Antibody edits against the putative mRNA interferase YoeB from Bacteroidota

Target sequence: MEVVYKEKALKDLLYWKKSGDLNAQHKISKLVYDIQLHPKTGLGKPEELKYELSGLWSRKIDKKNRLIYEIHKDCIHILSMLGHYSDK

Starting antibody Fv, numbered sequentially along each chain: VH: EVQLVQSGAEVKKPGESLKISCKGSGYGFPKATIGWVRQMPGKGLEWMGIIVLELDYARYSPSFQGQVTISADKSISTAYLQWSSLKASDTAMYYCARRSDDDDPIAYAIWGQGTMVTVSS VL: DIQMTQSPSTLSASVGDRVTITCRASQSDEDYLAWYQQRPGKAPKLLIYKASTLQSGVPSRFSGSGSGTEFTLTISSLQPDDFATYYCQHSDEKSPDLTFGQGTKVEIK

Structure prediction before any mutation:
């Protein structure tokens, strides 16, 4: 499946690059690859979000951060990879 | 204190474009979900859709999909509702609203004052 | 899509009356229901959420009850400021869409 990084996700990639957190960067790479193979299962405890975010999915990067994405027929849209949205 | 302040009343002709705004202030606005609600004269409330500002993610009621554009500029804490070509049937009061910062389900605790849009020949 | 039907559409009442408004959902599934008050020329005001939880700053004469497909807003002793239109609103954990009832206008008798 093709991957499209939306505007916030592009900013988040730059944040992670500047942060020097290699563990998070490697985790993100693994998660994106895993999402491409099986968008609803696999690494990072995939979870569909609720209410106004229903239809969006989450994968765990670390304690504080989640990767948020939307599944389309032929592609995956990555919306965010910094912050924590629906586990609250 | 969280507040939503909407742009002023508009008088337009059919076929014209329009963009109205909802400016938020106070705690938590960049992470807010802003909903838009239409009320035609003498009628009830109609949910139009939402935008999740942090994600720049808009979602529309099926009845309004393709009829309006919901957008935001997070840098100035503002959400927008936009028409490319107004119709007389777009004459209505338009409210923006958001839930409180609490973890409650989707209920709108905070409302803008409304923007009256009148579209007539 | 879930549909919300309010009854009555209009009711006439006097100050001090007990007023009951009903909202019915076309189906039941972990429903969250809110009640709003709208005075003429004003924005809606949240009264009750989660069917029965009173919003901060709302007078205790307002109460909500019900579950599943039937929900009720009660005003135990109507006050002059309570002559307004009332709306129910449904939301669901599994859907981003919201649905408002048609409204109930409470008028002075």
């Amino acid at each position: 499946m093709e991957v499209v990084y939306k505007e916030k996700a592009l900013k988040d990639l730059l944040y992670w690059k500047k942060s020097g957190d290699l563990n998070a960067q490697h985790k993100i790479s693994k998660l994106v690859y895993d999402i491409q193979l099986h968008p609803k299962t696999g690494l990072g405890k995939p979870e569909e979000l609720k209410y106004e975010l229903s239809g969006l999915w989450s994968r765990k990067i670390d304690k504080k951060n989640r990767l948020i994405y939307e599944i389309h027929k032929d592609c995956i849209h990555i919306l965010s990879m910094l912050g924590h949205y629906s586990d609250k | 204190e969280v507040q939503l302040v909407q742009s002023g009343a508009e008088v337009k002709k059919p076929g014209e474009s329009l963009k109205i705004s909802c400016k938020g202030s106070g705690y938590g606005f960049p992470k807010a979900t802003i909903g838009w609600v239409r009320q035609m004269p003498g009628k009830g409330l109609e949910w139009m859709g939402i935008i999740v500002l942090e994600l720049d993610y808009a979602r529309y009621s099926p009845s309004f999909q393709g009829q309006v554009t919901i957008s935001a500029d997070k840098s100035i804490s503002t959400a927008y509702l936009q028409w490319s070509s107004l119709k007389a049937s777009d004459t209505a009061m338009y409210y923006c609203a958001r839930r409180s910062d609490d973890d409650d389900p989707i209920a709108y605790a905070i409302w803008g004052q409304g923007t009256m849009v009148t579209v007539s020949s | 899509d879930i549909q919300m039907t309010q009854s009555p559409s209009t009711l006439s009442a006097s100050v001090g009356d007990r007023v009951t408004i009903t909202c019915r959902a076309s189906q039941s599934d972990e429903d969250y229901l809110a009640w709003y008050q709208q005075r003429p020329g004003k924005a809606p005001k949240l009264l009750i959420y989660k069917a029965s939880t009173l919003q901060s700053g709302v007078p205790s004469r307002f109460s909500g009850s019900g579950s599943g497909t039937e929900f009720t807003l009660t005003i135990s002793s109507l006050q002059p400021d309570d002559f307004a239109t009332y709306y129910c609103q449904h939301s669901d954990e599994k859907s981003p869409d919201l649905t408002f009832g048609q409204g109930t206008k409470v008028e002075i008798k």

Nothing here was tested in an assay: the structures and all effects on binding are model predictions.

The first variant has phenylalanine in place of heavy Thr33 and glutamate in place of heavy Tyr57, and its predicted affinity falls far below that of the reference, for now the starting design. In the reference, Thr33 hydrogen-bonds to and packs against target Glu52, while Tyr57 rests on target Leu56. The variant cannot be placed reliably on the target. A new negative charge near target Glu70 could be unfavorable, but the two edits cannot be separated.

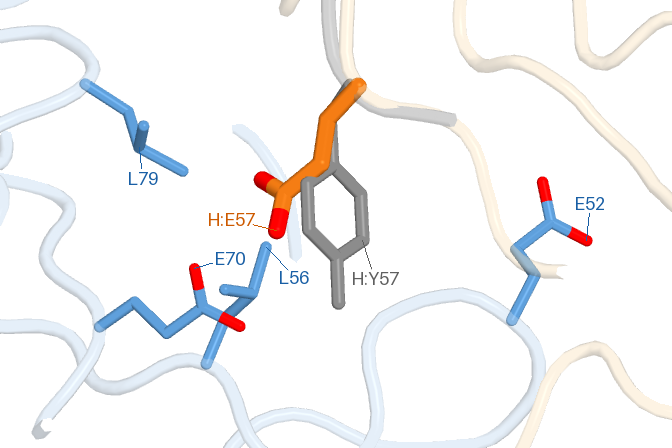
Glutamate (orange) in place of heavy Tyr57 (gray), overlaid on the earlier pose, with target Glu52, Leu56, Glu70 and Leu79 (blue). The close-ups each come from a single predicted structure, whose polar contacts are dashed; the discussion ignores those that don't recur across predictions.

With phenylalanine in place of light Tyr32, the binder is predicted to grip the target about the same. Either ring packs against target Tyr51, so the hydroxyl seems dispensable here. The reference keeps its tyrosine.

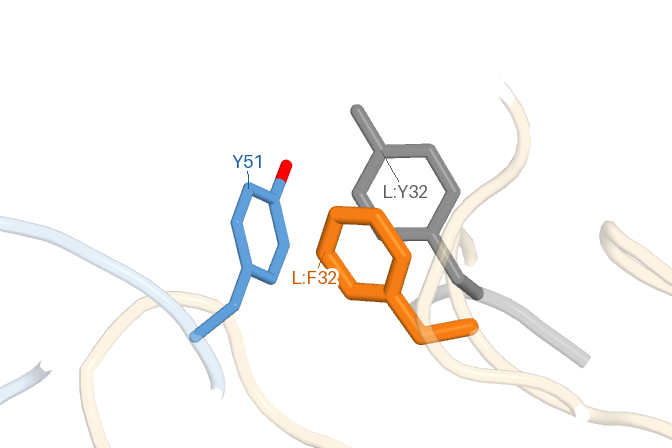
Phenylalanine in place of light Tyr32, beside target Tyr51.

Tyrosine in place of heavy Thr33 leaves the modelled complex about as stable as the reference. The hydrogen bond to target Glu52 goes, as does the packing of heavy Pro105 on target Tyr51, but the larger side chain reaches both Glu52 and Leu53 of the target. Gains and losses may cancel, and the edit is not kept. This CDR-H1 position evidently has room for a ring, which casts suspicion on the glutamate in the first variant.

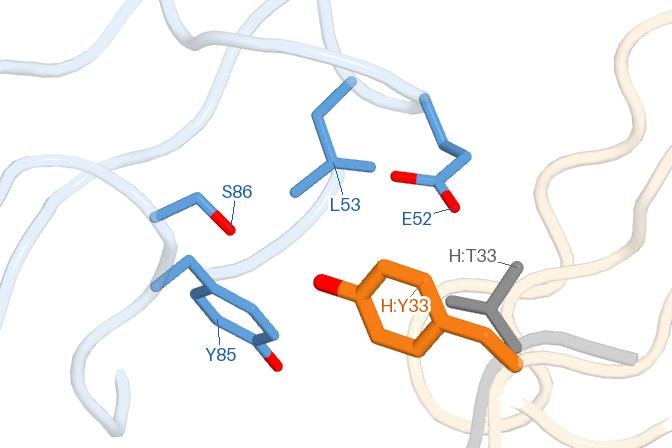
Tyrosine in place of heavy Thr33, with target Glu52, Leu53, Tyr85 and Ser86.

Versus the reference, alanine in place of heavy Tyr57 is predicted to bind worse. The tyrosine in CDR-H2 lies against target Leu56, whereas alanine only grazes target Leu79, and heavy Pro105 again loses its packing on target Tyr51. A methyl group is probably too short to make a useful contact here. Tyr57 stays.

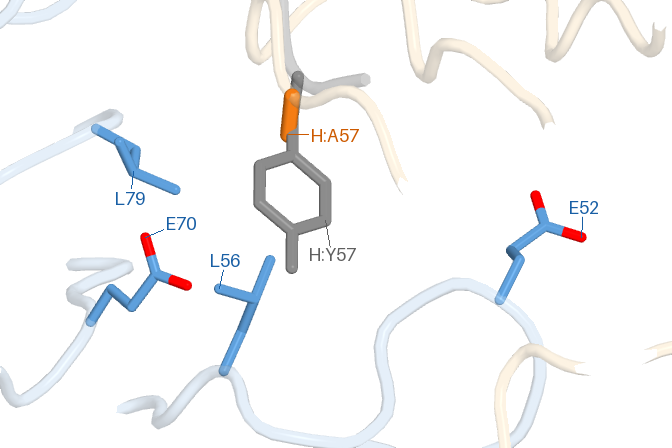
Alanine in place of heavy Tyr57, with target Glu52, Leu56, Glu70 and Leu79.

The predicted affinity conferred by serine in place of light Asp92 exceeds that of the reference. Both residues merely brush target Tyr51 from CDR-L3, so the local contacts do not explain the gain. Elsewhere, heavy Tyr57 now packs against target Glu70 and hydrogen-bonds to it. Removing a negative charge may suit a site that includes target Glu52 and Glu70, or it may let the antibody settle differently. This variant becomes the reference.

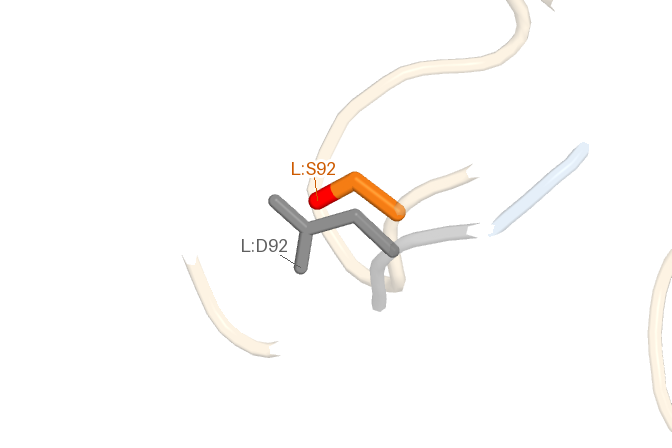
Serine in place of light Asp92, with no target residue near enough to draw.

With isoleucine in place of heavy Thr33 and glutamate in place of light Tyr32, the binder is expected to grip the target worse. The packing at heavy position 33 shifts from target Glu52 to Leu53. Glutamate retains the hydrogen bond and packing that Tyr32 makes with target Tyr51 in this reference, but trades a ring for a charge. Heavy Leu55 gains target Leu79, while heavy Tyr57 loses it and heavy Val52 loses target Leu53. Either edit could be responsible, and both are dropped.

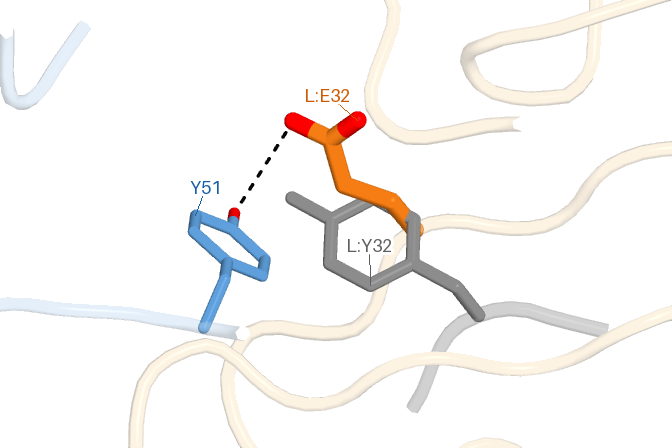
Glutamate in place of light Tyr32, beside target Tyr51.

Serine in place of light Thr53 leaves the predicted stability of the complex essentially unchanged. Neither side chain makes lasting contact with the target from this CDR-L2 position, so losing a methyl group presumably matters little. The reference stands.

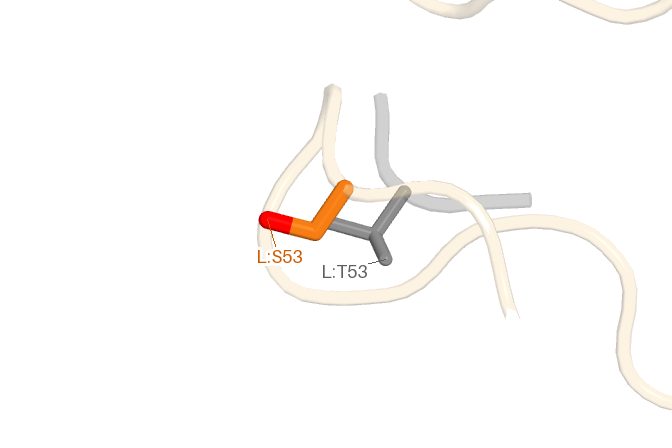
Serine in place of light Thr53, with no target residue close enough to show.

Versus the reference, methionine in place of heavy Tyr57 together with phenylalanine in place of light Ser95 is predicted to bind far worse. No dependable binding pose emerges. In the reference, Tyr57 covers target Leu56, Glu70 and Leu79 and hydrogen-bonds to Glu70, which methionine cannot match. Ser95 just skims target Tyr51 and Ser54, where a bulky ring might not fit. The blame cannot be divided, and neither edit is kept.

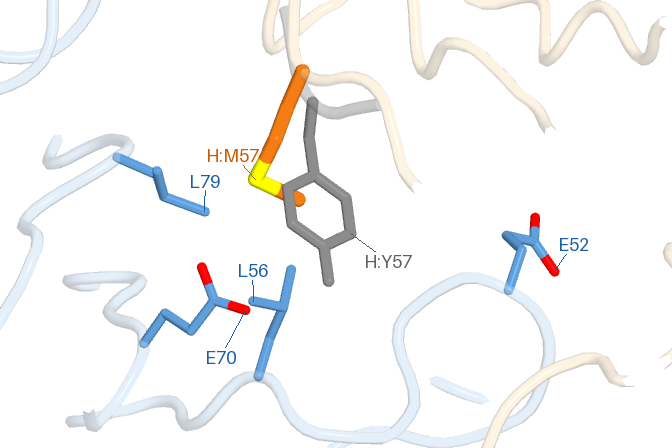
Methionine in place of heavy Tyr57, overlaid on the earlier pose, with target Glu52, Leu56, Glu70 and Leu79.

The computed affinity with arginine in place of heavy Pro105 roughly equals that of the reference. Proline makes only glancing contact with target Lys88, while arginine reaches from CDR-H3 to form a salt bridge with target Glu52. The cost of desolvating the charges, or of losing proline's rigidity, may offset the new bridge. Proline stays.

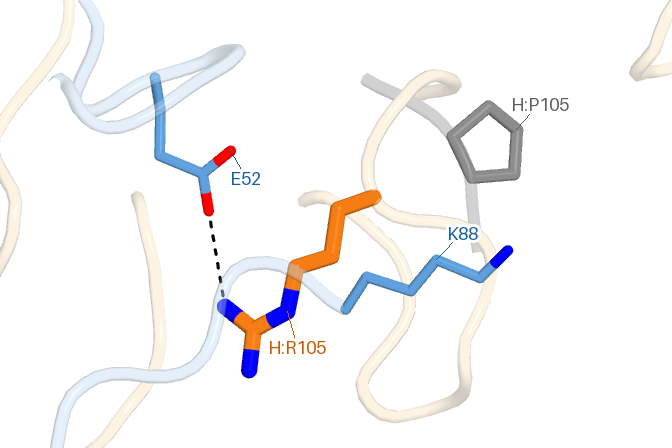
Arginine in place of heavy Pro105, with target Glu52 and Lys88.

With lysine in place of heavy Tyr57 and aspartate in place of light Glu93, the modelled binder grips about the same. Lysine exchanges the tyrosine's packing and hydrogen bond for a salt bridge to target Glu70. Aspartate preserves what Glu93 does: packing on target Lys50 and Tyr51, a salt bridge to Lys50, and a backbone-to-backbone hydrogen bond with Tyr51. Heavy Val52 also gains packing on target Glu52, and heavy Arg59 bonds to the target backbone at Glu52 and Ser54. Pairing with Glu70 may make up for the missing ring, but the reference is unchanged.

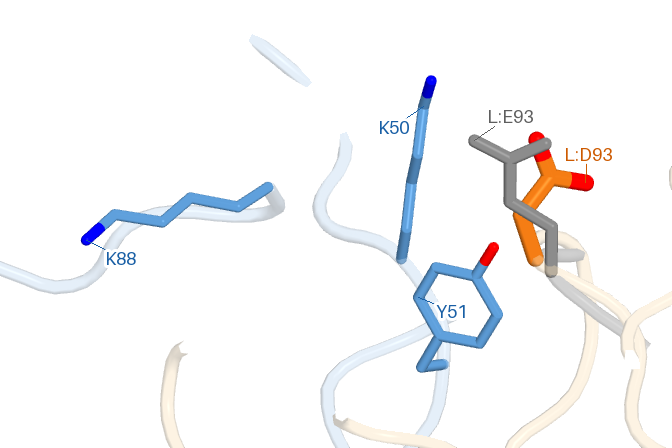
Aspartate in place of light Glu93, with target Lys50, Tyr51 and Lys88.

Phenylalanine in place of heavy Leu55, combined with lysine in place of heavy Ile106, is predicted to destabilize the complex. Leucine packs on target Tyr85, and phenylalanine extends this to target Leu53, Ile68 and Ser80. Lysine keeps isoleucine's packing on target Tyr51 and adds a hydrogen bond to its backbone. These added contacts do not account for the loss; crowding by the ring or partial burial of the lysine's charge might. Both edits are discarded.

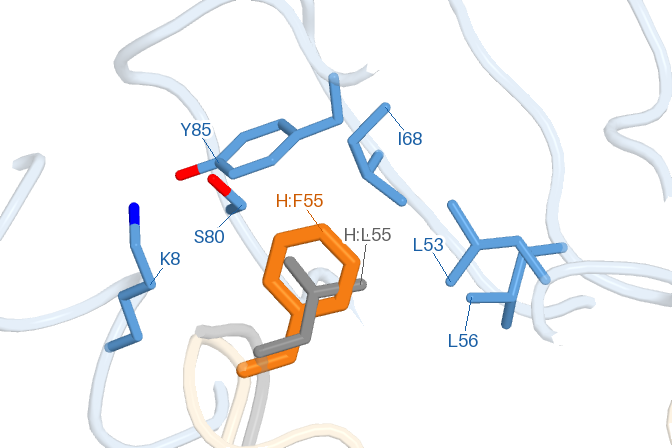
Phenylalanine in place of heavy Leu55, with target Lys8, Leu53, Leu56, Ile68, Ser80 and Tyr85.

Versus the reference, isoleucine in place of heavy Val52 together with arginine in place of light Leu98 is predicted to bind better. Isoleucine packs on target Leu53 as valine does, with an extra carbon. Leu98 has no persistent target contact, whereas arginine lightly touches target Tyr51 and Glu52. Heavy Leu55 gains target Ile68 and heavy Arg59 bonds to the target backbone at Glu52 and Ser54, although heavy Tyr57 stops packing on target Leu56 and Glu70. Fuller hydrophobic packing and a positive charge near Glu52 are both plausible reasons. The pair carries forward as the new reference.

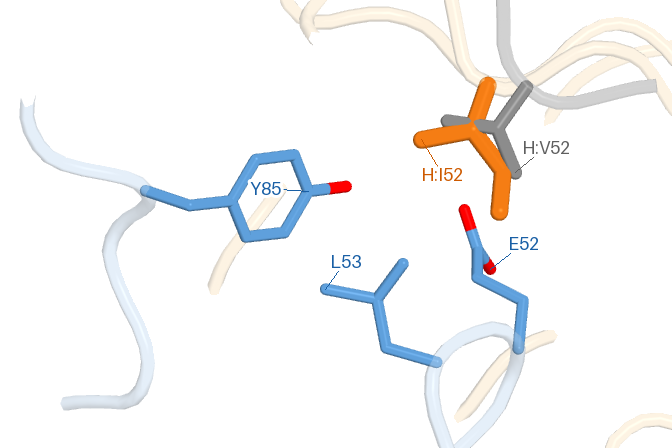
Isoleucine in place of heavy Val52, with target Glu52, Leu53 and Tyr85.

With methionine in place of heavy Tyr57 and serine in place of heavy Arg99, predicted affinity trails that of the reference. Methionine packs on target Leu56 and Leu79 but forfeits the hydrogen bond to target Glu70, and serine gives up arginine's faint contact with target Glu52. Light Tyr32 also comes away from target Tyr51. New contacts from light Ser91, Ser95 and Arg98, to target Tyr51, Ser54 and Glu52 respectively, apparently do not compensate. Each edit removes a partner for a target glutamate, which may explain the decline. Neither is kept.

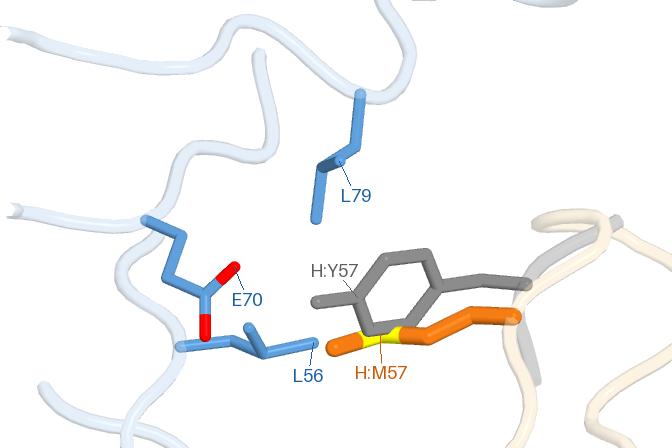
Methionine in place of heavy Tyr57, with target Leu56, Glu70 and Leu79.

With threonine in place of heavy Ile50 and phenylalanine in place of heavy Ile106, the binder is expected to grip worse. Ile50 packs against target Glu52, which the smaller threonine scarcely reaches. Phenylalanine still packs on target Tyr51, but light Tyr32 loses its hydrogen bond to that residue. Thinner packing on Glu52 or extra bulk beside Tyr51 could be the cause. Both isoleucines stay.

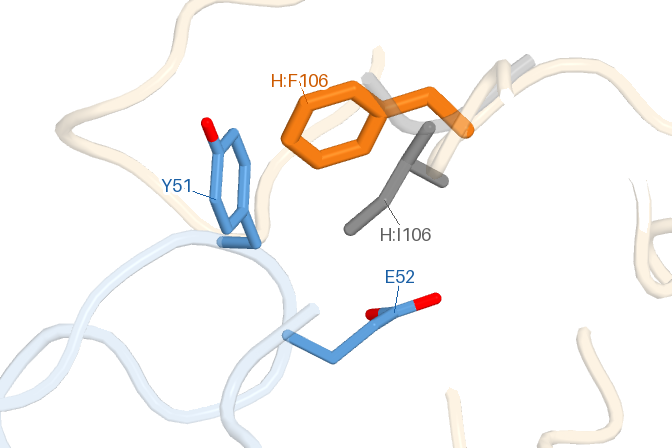
Phenylalanine in place of heavy Ile106, with target Tyr51 and Glu52.

Tryptophan in place of heavy Lys31, along with leucine in place of heavy Glu54, greatly destabilizes the modelled complex. Lys31 has no regular target contact, while tryptophan packs on target His84 and Tyr85 and hydrogen-bonds to the His84 backbone. Leucine loses the glutamate's packing on Tyr85 and only brushes target Lys8 and His84. Heavy Tyr57 regains target Leu56. The contacts do not explain so large a drop, though this target loop may accept two bulky hydrophobic newcomers poorly. The reference holds.

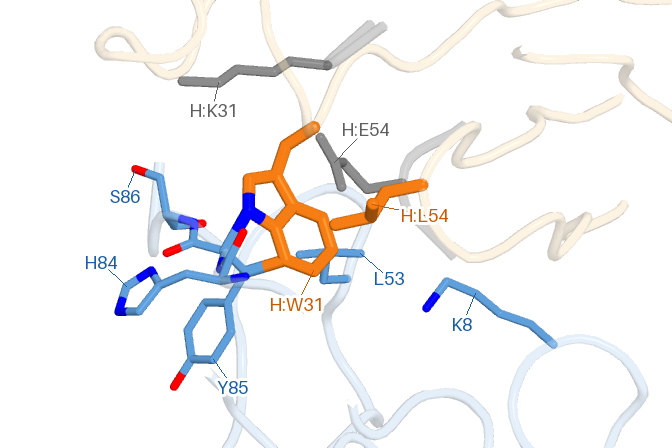
Tryptophan in place of heavy Lys31 and leucine in place of heavy Glu54, with target Lys8, Leu53, His84, Tyr85 and Ser86.

Versus the reference, valine in place of heavy Pro105 plus threonine in place of heavy Ile106 is predicted to bind about equally well. Both original residues pack on target Tyr51 in this reference; valine loses that contact and threonine hardly keeps it. Heavy Thr33 also loses its hydrogen bond to target Glu52. These contacts seem to contribute little, and the edits are not adopted.

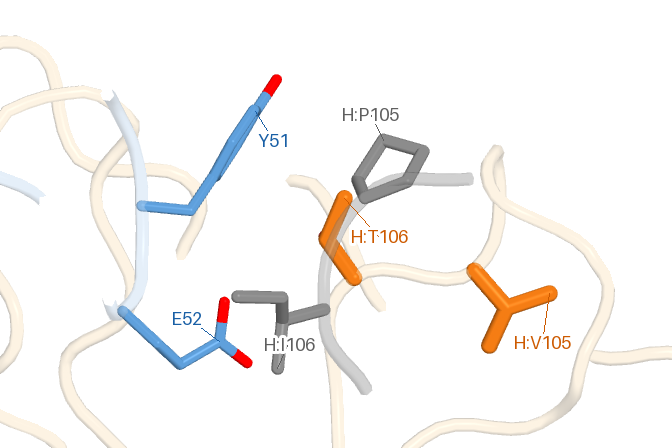
Valine in place of heavy Pro105 and threonine in place of heavy Ile106, with target Tyr51 and Glu52.

The predicted affinity conferred by isoleucine in place of heavy Thr33 and glutamine in place of heavy Glu54 exceeds that of the reference. Isoleucine packs on target Glu52 without threonine's hydrogen bond, and light Arg98 gains a salt bridge to that glutamate. Glutamine keeps the packing on target Tyr85 and adds a hydrogen bond to the backbone of target His84, while light Tyr32 loses its bond to target Tyr51. Unlike glutamate, the neutral amide can donate a hydrogen bond, which may help. Ile33 appeared earlier in a variant predicted to be weaker, but neither edit is isolated, so the credit belongs to the pair. Both are kept.

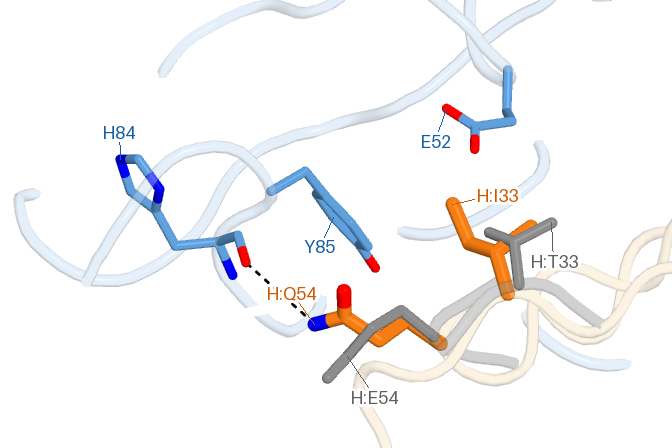
Isoleucine in place of heavy Thr33 and glutamine in place of heavy Glu54, with target Glu52, His84 and Tyr85.

That variant is the best overall. It carries heavy Ile33, Ile52 and Gln54 with light Ser92 and Arg98, has a confidently modelled interface, and is predicted to bind far better than the starting design.

Final sequence: VH: EVQLVQSGAEVKKPGESLKISCKGSGYGFPKAIIGWVRQMPGKGLEWMGIIILQLDYARYSPSFQGQVTISADKSISTAYLQWSSLKASDTAMYYCARRSDDDDPIAYAIWGQGTMVTVSS VL: DIQMTQSPSTLSASVGDRVTITCRASQSDEDYLAWYQQRPGKAPKLLIYKASTLQSGVPSRFSGSGSGTEFTLTISSLQPDDFATYYCQHSSEKSPDRTFGQGTKVEIK

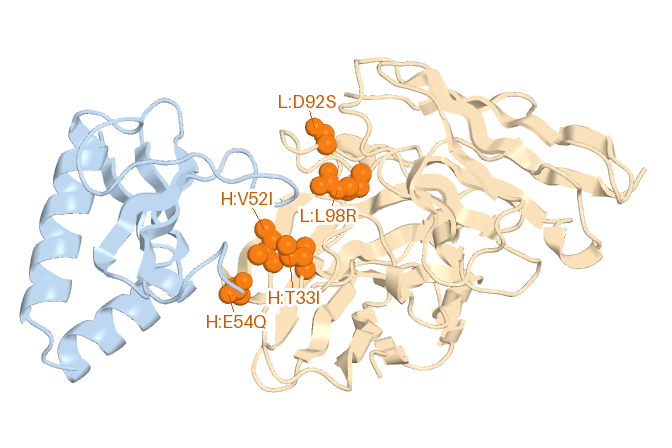
The final complex, with the target pale blue, the binder pale orange and the side chains that differ from the start as orange spheres.

The predictions favor a binder built around the target loop from Lys50 to Leu56. Target Glu52 is flanked by the aliphatic heavy Ile33 and Ile50 and by light Pro96, with its charge met by heavy Arg99 and light Arg98. Heavy Ile52 covers target Leu53. Target Tyr51 takes a ring at light 32, and target Lys50 pairs with an acid at light 93, while heavy Arg59 and the backbones of light Glu93 and Lys94 hydrogen-bond to the loop.

Beside that loop, the models favor a long side chain at heavy 57 that can bond to target Glu70, ideally a tyrosine that also covers target Leu56 and Leu79. Leucine at heavy 55 suits target Ile68 and Tyr85, glutamine at heavy 54 suits the target His84 backbone, and serine is preferred to aspartate at light 92.

The clearest thing to avoid is shrinking heavy 57 to alanine. On the evidence of paired edits only, the predictions also disfavor glutamate or methionine there, glutamate at light 32, shorter residues at heavy 50 and 99, leucine at heavy 54, lysine at heavy 106, and large rings at heavy 31, 55 and 106 or light 95, even where they add contacts.